# Nanobody substitutions at a helical site on a GIY-YIG domain-containing protein

A surface that mixes hydrocarbon with charge poses two problems at once: a binder must shield the nonpolar side chains from water without burying the polar ones unpaired. The site considered here, on a GIY-YIG domain-containing protein from Alteromonadaceae, is of this kind. Its helices and adjoining loops present leucine, valine, isoleucine and alanine beside arginine, lysine, glutamate and glutamine.

Target sequence: MAKSITAKGGNTHQRNTNNHWYLYLVENKLGQIYTGITTDPLRRIAQHRGELAGGAKALKGKAPLSYRAIFEVENKSQAAKLECAVKRLSRQQKNAIISKGKLGERHCIKTQFQSKTA

Starting nanobody (VHH) sequence: QVQLVESGGGLVQAGGSLKVSCAASGRSISGYSIAWFRQAPGKEREFVSGINVFNFTKYADSVKGRFTISRDNTKNTVSLQMDSLKPEDTAVYYCAASRDHAKVSEDPSKYDYWGQGTQVTVSS

Folding the sequences together gives this model.
Amino acid sequence: MAKSITAKGGNTHQRNTNNHWYLYLVENKLGQIYTGITTDPLRRIAQHRGELAGGAKALKGKAPLSYRAIFEVENKSQAAKLECAVKRLSRQQKNAIISKGKLGERHCIKTQFQSKTA
Amino acid sequence: QVQLVESGGGLVQAGGSLKVSCAASGRSISGYSIAWFRQAPGKEREFVSGINVFNFTKYADSVKGRFTISRDNTKNTVSLQMDSLKPEDTAVYYCAASRDHAKVSEDPSKYDYWGQGTQVTVSS
């Protein structure tokens, strides 16, 4: 619960911060690819898995879900434009993004959001 | 506003190779889908090849396997390597740019910015 920001001594404040934006590709149990954007990939996939509120209806009931790609994007405006463009790509093109680990000149950074197993 | 200038055209014998380049100024070429069109005398402008913002490529059937399009954002250029050239490839080659990040259209009317063209002549 981080409700009130103007409250005395409550959780902090949010003001304009320079959040990093990410574009991601999630695969569901059926092998379908979902494109999205977020400032927090760990929170976002928890939402999609139903562990937190706010997941996409298209992913409901389709666990297991895994990130197949995550790319850093400069800001929200650019992330939204790229999301729209990636959604219009064919499945074959989305598969190529995943296999090459590249979105244009951007390299996939999904391993930064995954724990390594010893 | 992006401005486009083609270069690298010339005369080459059939079976030879030639590379044409499209240099952009005013804006980074990384934000555009780029296509090459060509026009021979008495013919309509026809699609040759294109590359979208994500480097997915498209080729006309008549050039597939012989031509290779590439983008170099550090040089702000898109290039078309033309191998195994035929007399039928003789034309003025134009590069064109579109803000549609994903779609490489074969329709010239979908492109807002055009270069002046470079002549490629393939002798038999």

All structures and binding effects here are computed rather than measured, and may be mistaken. Residues are numbered sequentially along each chain, not by an antibody scheme.

In the starting model, binder F54 in CDR2 lies against target L82, A85, V86, L89 and L103, and binder F56 against target L89, Q93, A96 and I97. In CDR3, binder D100 forms a salt bridge with target R88, and binder A102 rests on target A85 and R88. Substitutions are always in the binder, and each mutant is made from and compared with the parent, the best design up to that point.

## V53->L + F54->H + D100->Y

This mutant, set against the parent, is predicted to be a much weaker binder. It cannot be placed reliably on the target. Binder V53 has no stable contact to lose, but histidine brings a polar ring to the nonpolar patch around F54, and tyrosine removes the charge that pairs with target R88. Either change could be responsible.

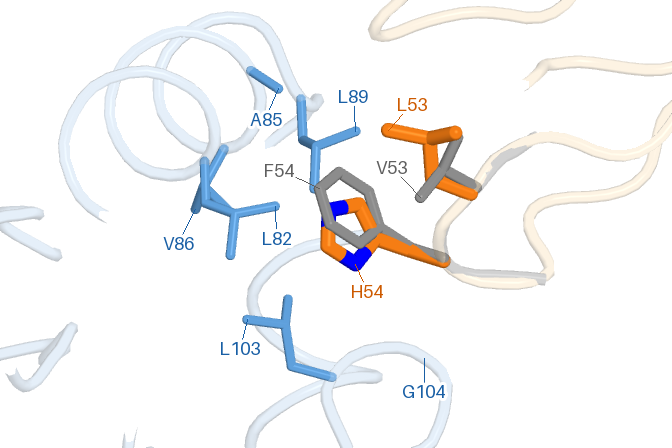
F54->H and V53->L laid onto the parent's pose near target L82, A85, V86, L89 and L103, with old side chains gray, new ones orange and target residues blue. Each close-up shows one of several predicted models, with close polar atoms joined by dashes; some don't hold up in repeat predictions, and the text doesn't count them.

## N52->M

Relative to the parent, N52->M strengthens the predicted association. In CDR2, the asparagine only grazes target L89; methionine grazes both L89 and Q93, while binder F56 loses its packing against target A96. A flexible nonpolar chain may suit the neighboring leucine, although such light contacts do not fully explain the gain. The mutant becomes the parent.

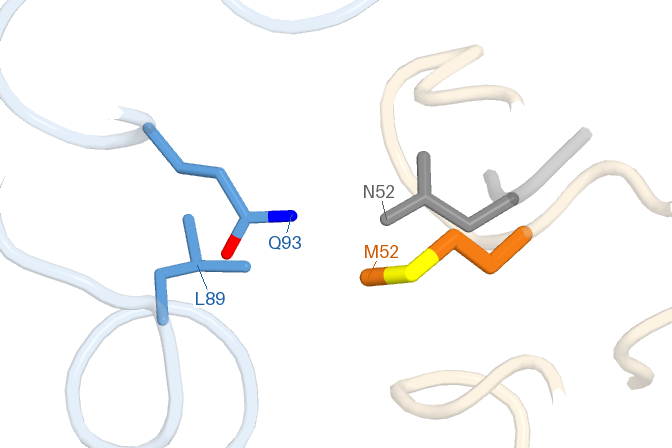
N52->M beside target L89 and Q93.

## F56->L + H101->V

The binder with F56->L + H101->V should bind far less avidly than the parent. No dependable bound arrangement emerges. Binder F56 covers target L89, Q93 and I97, whereas H101 in CDR3 merely brushes target A85. Exchanging the broad ring for leucine is therefore the likelier cause, though the two effects are not separated.

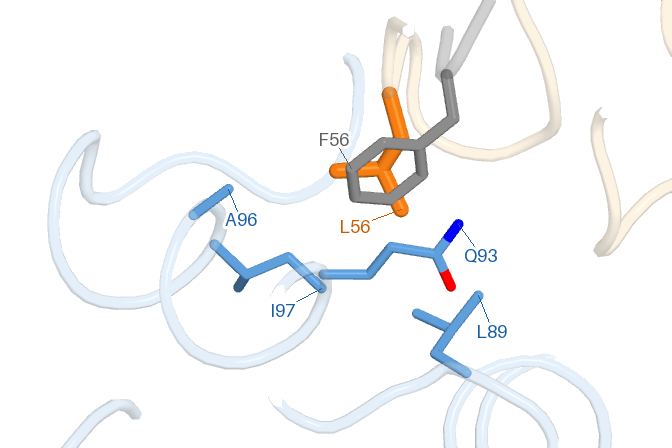
F56->L with target L89, Q93, A96 and I97.

## S98->G

S98->G is predicted to be unfavorable for binding. Neither residue at this CDR3 position makes a lasting contact with the target, so the interface offers no direct explanation. Glycine may loosen the loop that presents binder D100 and A102.

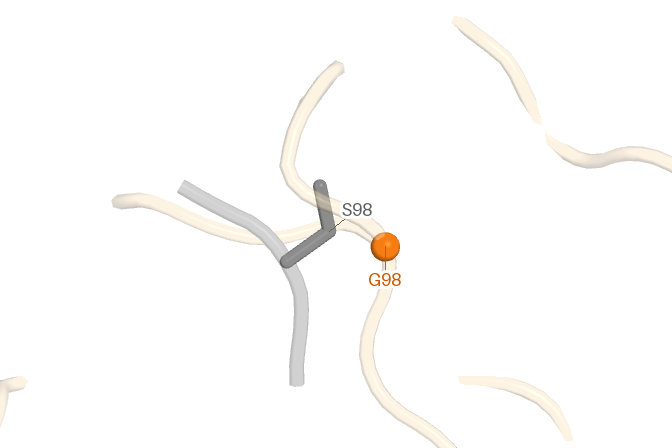
S98->G, with no target residue close enough to be drawn.

## F54->V + D100->K

Set against the parent, this mutant is a far weaker binder in the prediction. Its position on the target is unresolved. Valine is probably too short to span the patch that binder F54 covers, and lysine puts a positive charge where aspartate pairs with target R88. Lost packing and charge repulsion are both plausible.

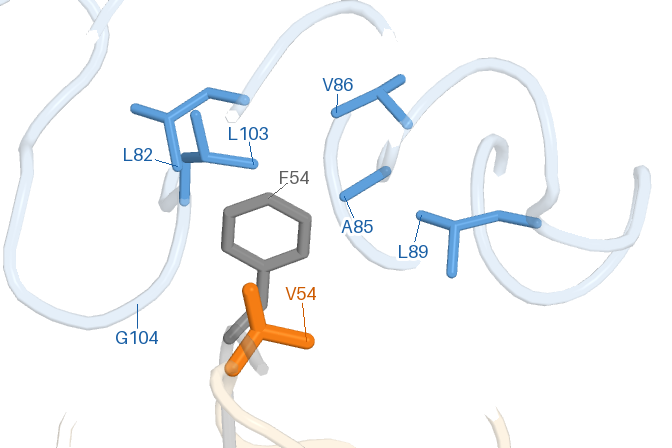
F54->V laid onto the parent's pose among target L82, A85, V86, L89 and L103.

## M52->L + F56->M + D100->N

Relative to the parent, these substitutions greatly weaken the modelled association. No credible complex is obtained. Binder M52 touches the target only lightly, but F56->M removes the ring from target L89, Q93 and I97. Asparagine keeps the size of D100 without its charge and cannot form the salt bridge to target R88. The individual costs are unknown.

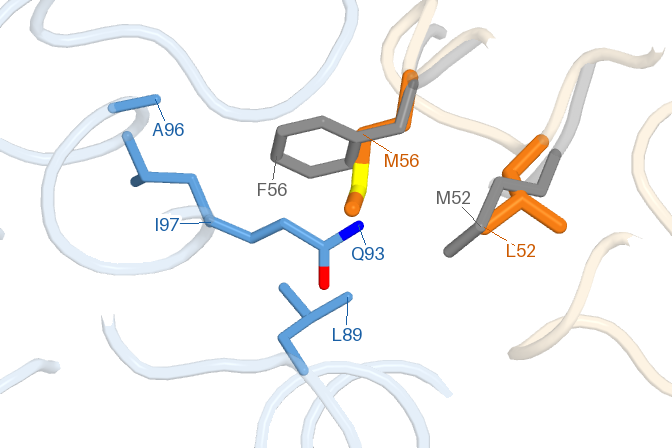
F56->M and M52->L laid onto the parent's pose near target L89, Q93, A96 and I97.

## N55->I + D100->Y

The binder with N55->I + D100->Y is expected to bind much less avidly than the parent. Both phenylalanines remain, yet the binding mode becomes uncertain. Loss of the salt bridge to target R88 may contribute, as may replacing binder N55, a polar CDR2 residue that skims target E105, with a branched hydrocarbon.

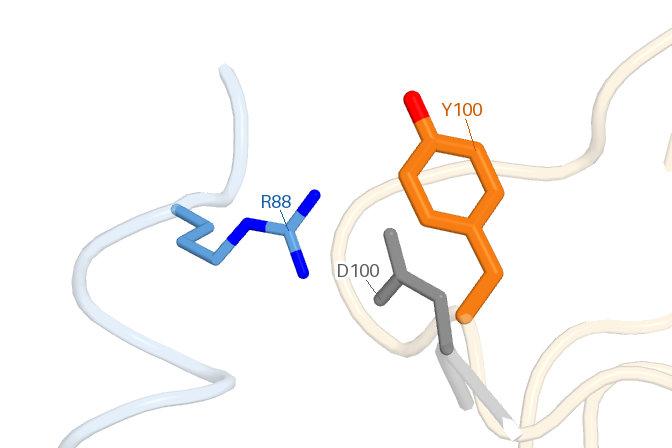
D100->Y laid onto the parent's pose beside target R88.

## G31->N + H101->M

G31->N + H101->M is computed to be favorable for binding. In CDR1, where glycine has no stable contact, asparagine forms a hydrogen bond to target Q78. Binder position 101 trades a light contact with target A85 for one with L82, and binder F56 regains target A96. An amide partner for glutamine and a nonpolar chain near leucine both make chemical sense, but neither can take the credit alone. Both are carried forward in the new parent.

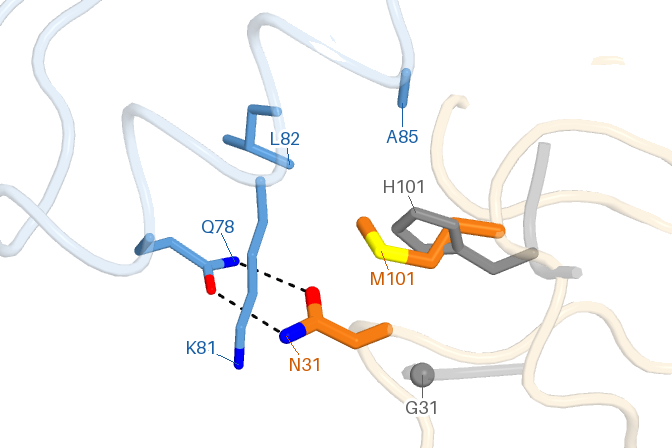
H101->M and G31->N with target Q78, K81, L82 and A85.

## F54->L + N55->D + F56->Y

This mutant, set against the parent, is modelled as a much weaker binder. It has no well-defined placement. Leucine removes the ring at binder position 54, aspartate brings a negative charge near target E105, and tyrosine adds a hydroxyl to the ring lying on target Q93, A96 and I97. Each looks modest, but together they alter a continuous stretch of CDR2.

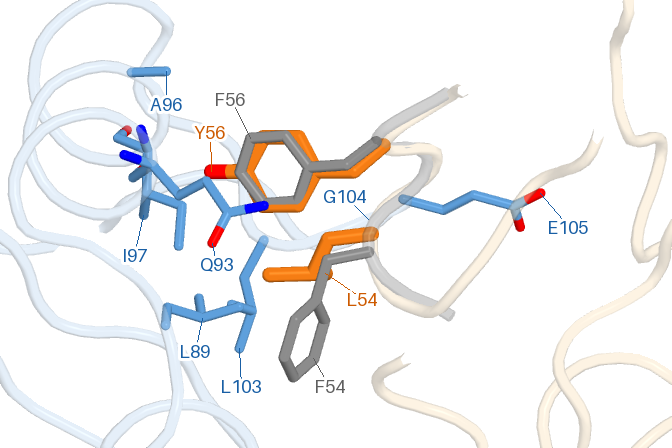
F54->L and F56->Y laid onto the parent's pose near target L89, Q93, A96, I97 and L103.

## F54->I

Relative to the parent, F54->I sharply weakens the predicted association. This substitution alone is enough to leave the complex without a reliable geometry. Isoleucine is strongly hydrophobic, so hydrophobicity by itself appears insufficient. The reach and flat shape of phenylalanine probably let it cover target L82, A85, V86, L89 and L103 together, consistent with the mutants carrying histidine, valine or leucine here.

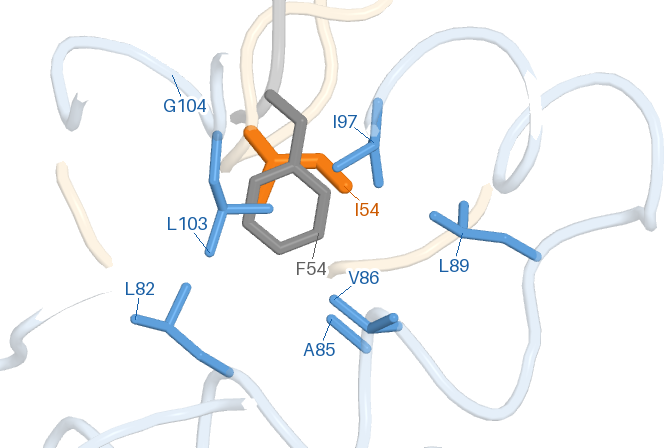
F54->I among target L82, A85, V86, L89, I97 and L103.

## V53->I + D100->I

The binder with V53->I + D100->I should bind less avidly than the parent. Binder I53 settles against target A85, where valine only grazes target G104, but I100 keeps just a glancing contact with target R88 in place of the salt bridge. The hydrogen bond from binder N31 to target Q78 and the packing of binder F56 against target A96 also disappear. The added nonpolar contact apparently fails to repay these losses, although a bound pose survives without the aspartate.

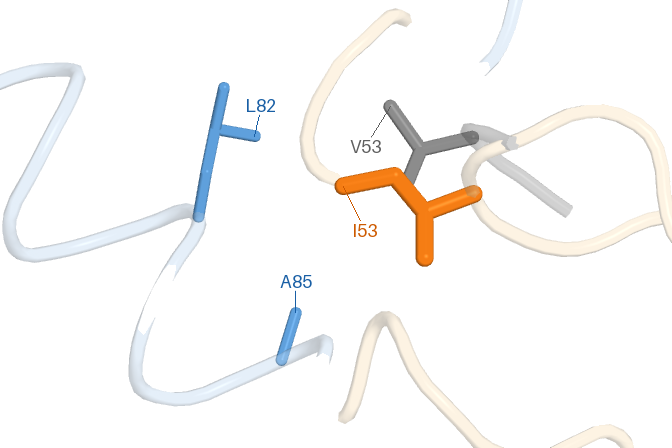
V53->I beside target L82 and A85.

## N55->G

N55->G is predicted to be roughly neutral for binding. Glycine gives up the light contacts of asparagine with target G104 and E105, which suggests that they contribute little in this parent. With no gain, the parent keeps N55.

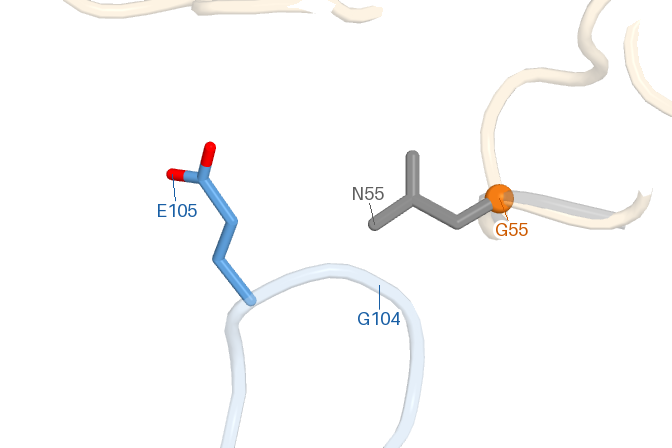
N55->G near target G104 and E105.

## F54->H + F56->L

Set against the parent, this mutant is expected to be a far weaker binder. The model finds no convincing way to seat it. Both CDR2 phenylalanines are gone, one replaced by a smaller polar ring and the other by an aliphatic chain, which probably leaves the target's nonpolar surface from L82 to L103 poorly covered.

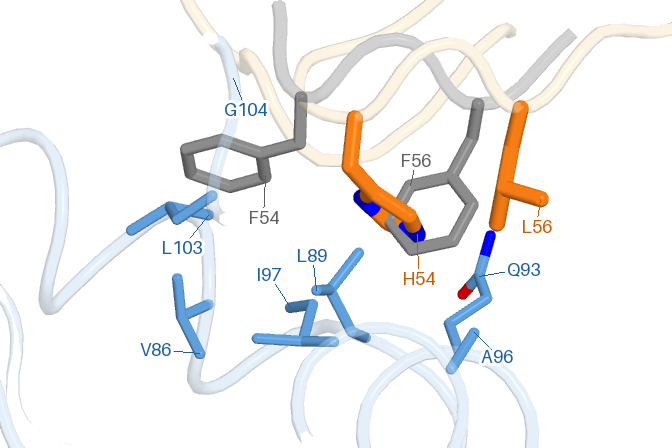
F54->H and F56->L with target V86, L89, Q93, A96, I97 and L103.

## M52->N + K58->N + S98->T

Relative to the parent, these substitutions strengthen the computed association. Binder M52, which by now lies against target L89, reverts to an asparagine that only grazes it, and binder A102 loses its packing against target R88. Positions 58 in CDR2 and 98 in CDR3 make no stable target contact before or after.

These changes in contact do not explain the gain. Threonine might steady CDR3, and removing a lysine might help near a basic target, but neither idea is tested separately. The earlier benefit of methionine may depend on context or be outweighed here. All three substitutions pass into the new parent, in which binder N55 forms a hydrogen bond to target E105.

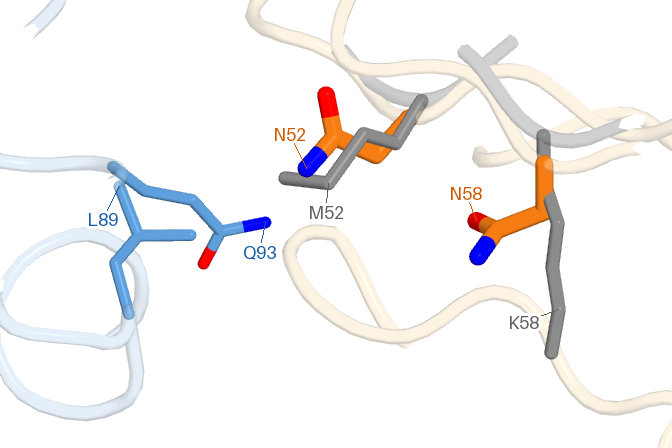
M52->N and K58->N with target L89 and Q93.

## V53->A + N55->Q

The binder with V53->A + N55->Q is expected to bind less avidly than the parent. Alanine brushes target G104 as valine does, but glutamine loses the hydrogen bond to target E105 and only skims G104 and E105. Binder M101 shifts from target L82 to A85. The longer amide may be poorly positioned, although glycine's earlier neutrality cautions against blaming position 55 alone.

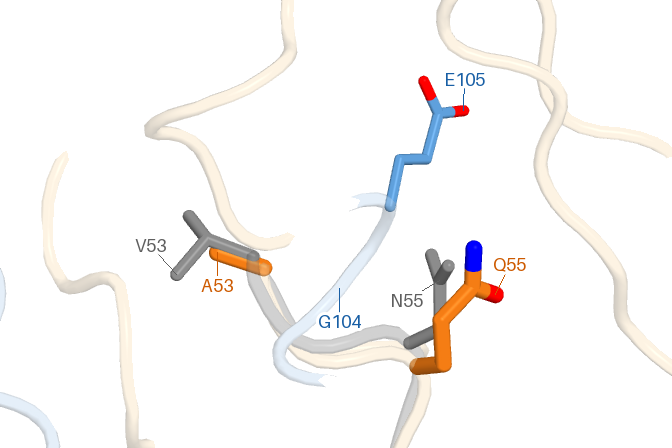
N55->Q and V53->A near target G104 and E105.

## F54->A + F56->I

F54->A + F56->I is predicted to be strongly unfavorable for binding. No trustworthy pose remains. Alanine leaves only a methyl group to face the patch around target V86 and L89, and isoleucine offers target Q93, A96 and I97 less surface than a ring. Given the result for F54->I, the change at position 54 may suffice.

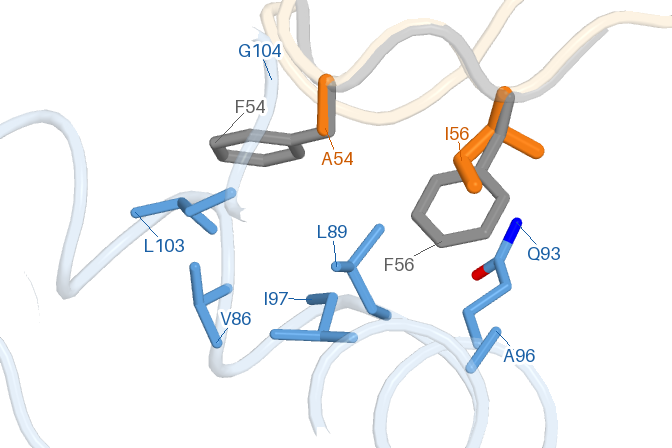
F54->A and F56->I laid onto the parent's pose near target V86, L89, Q93, A96, I97 and L103.

## F56->H + K103->D

This mutant, set against the parent, is computed to be a much weaker binder. It still has a defined pose: binder H56 lies against target L89, Q93 and I97 and forms a hydrogen bond to the Q93 backbone, but no longer covers A96. In CDR3, binder D103 only grazes target R88, as the lysine does, and forms no salt bridge. Binder N55 loses its bond to target E105. One new hydrogen bond may not repay the burial of a polar ring, though the charge reversal could also contribute.

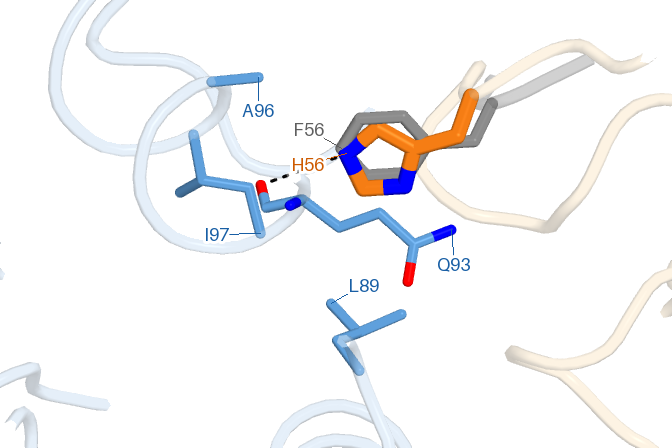
F56->H with target L89, Q93, A96 and I97.

## N31->D + N55->Y

Relative to the parent, N31->D + N55->Y weakens the predicted association. Binder D31 keeps the hydrogen bond to target Q78, and binder Y55 keeps one to target E105 while adding packing against G104 and E105. The contact lost is that between binder M101 and target L82. That loss, or the cost of partly burying a carboxylate, may matter, but the contacts give no clear answer. The parent is retained.

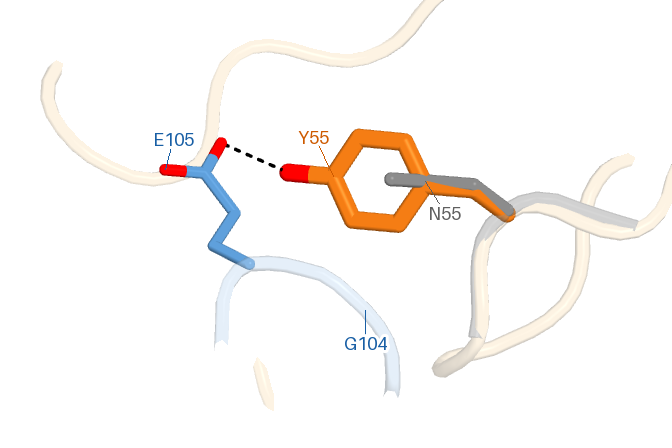
N31->D's companion substitution, N55->Y, beside target G104 and E105.

## The resulting design

The best design is the M52->N + K58->N + S98->T mutant. Because position 52 returns to asparagine, it differs from the start by G31->N + K58->N + S98->T + H101->M. It is predicted to bind far better than the starting nanobody, and its interface is modelled with confidence.

Final sequence: QVQLVESGGGLVQAGGSLKVSCAASGRSISNYSIAWFRQAPGKEREFVSGINVFNFTNYADSVKGRFTISRDNTKNTVSLQMDSLKPEDTAVYYCAATRDMAKVSEDPSKYDYWGQGTQVTVSS

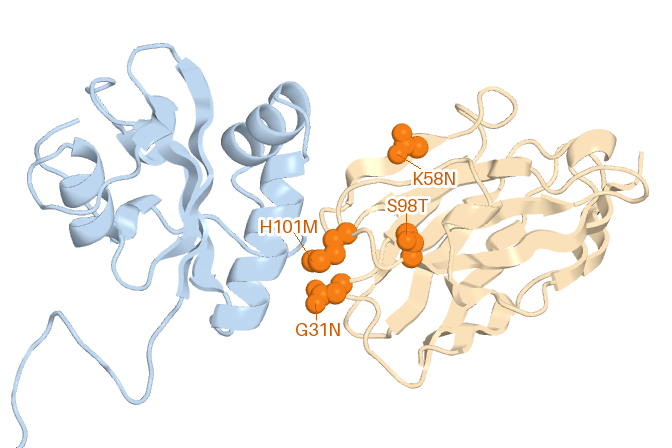
The whole final complex, with the target pale blue, the binder pale orange and the side chains that differ from the start as orange spheres.

## What this target wants from a binder

The predictions favor two large nonpolar rings in CDR2: binder F54 over target L82, A85, V86, L89 and L103, and binder F56 over target Q93, A96 and I97. Every mutant that replaces either is predicted to bind far more weakly. The evidence is firmest for F54, because F56 is never changed alone.

Around these rings, the models favor a carboxylate at binder position 100 opposite target R88, and small neutral amides at positions 31 and 55 for target Q78 and E105. Support for D100 and N31 comes only from combined substitutions, and position 55 tolerates glycine in an earlier parent. Binder M101 supplies a flexible nonpolar chain against target K81 and L82, and A102 a small one against target A85. Binder N58 and T98 accompany a predicted gain without stable target contacts.

The predictions argue against smaller or more polar replacements for the phenylalanines, removal or reversal of the charge at position 100, and glycine at position 98. They also caution against judging a substitution by its added contacts, since new packing or a new hydrogen bond can come with losses elsewhere in the interface.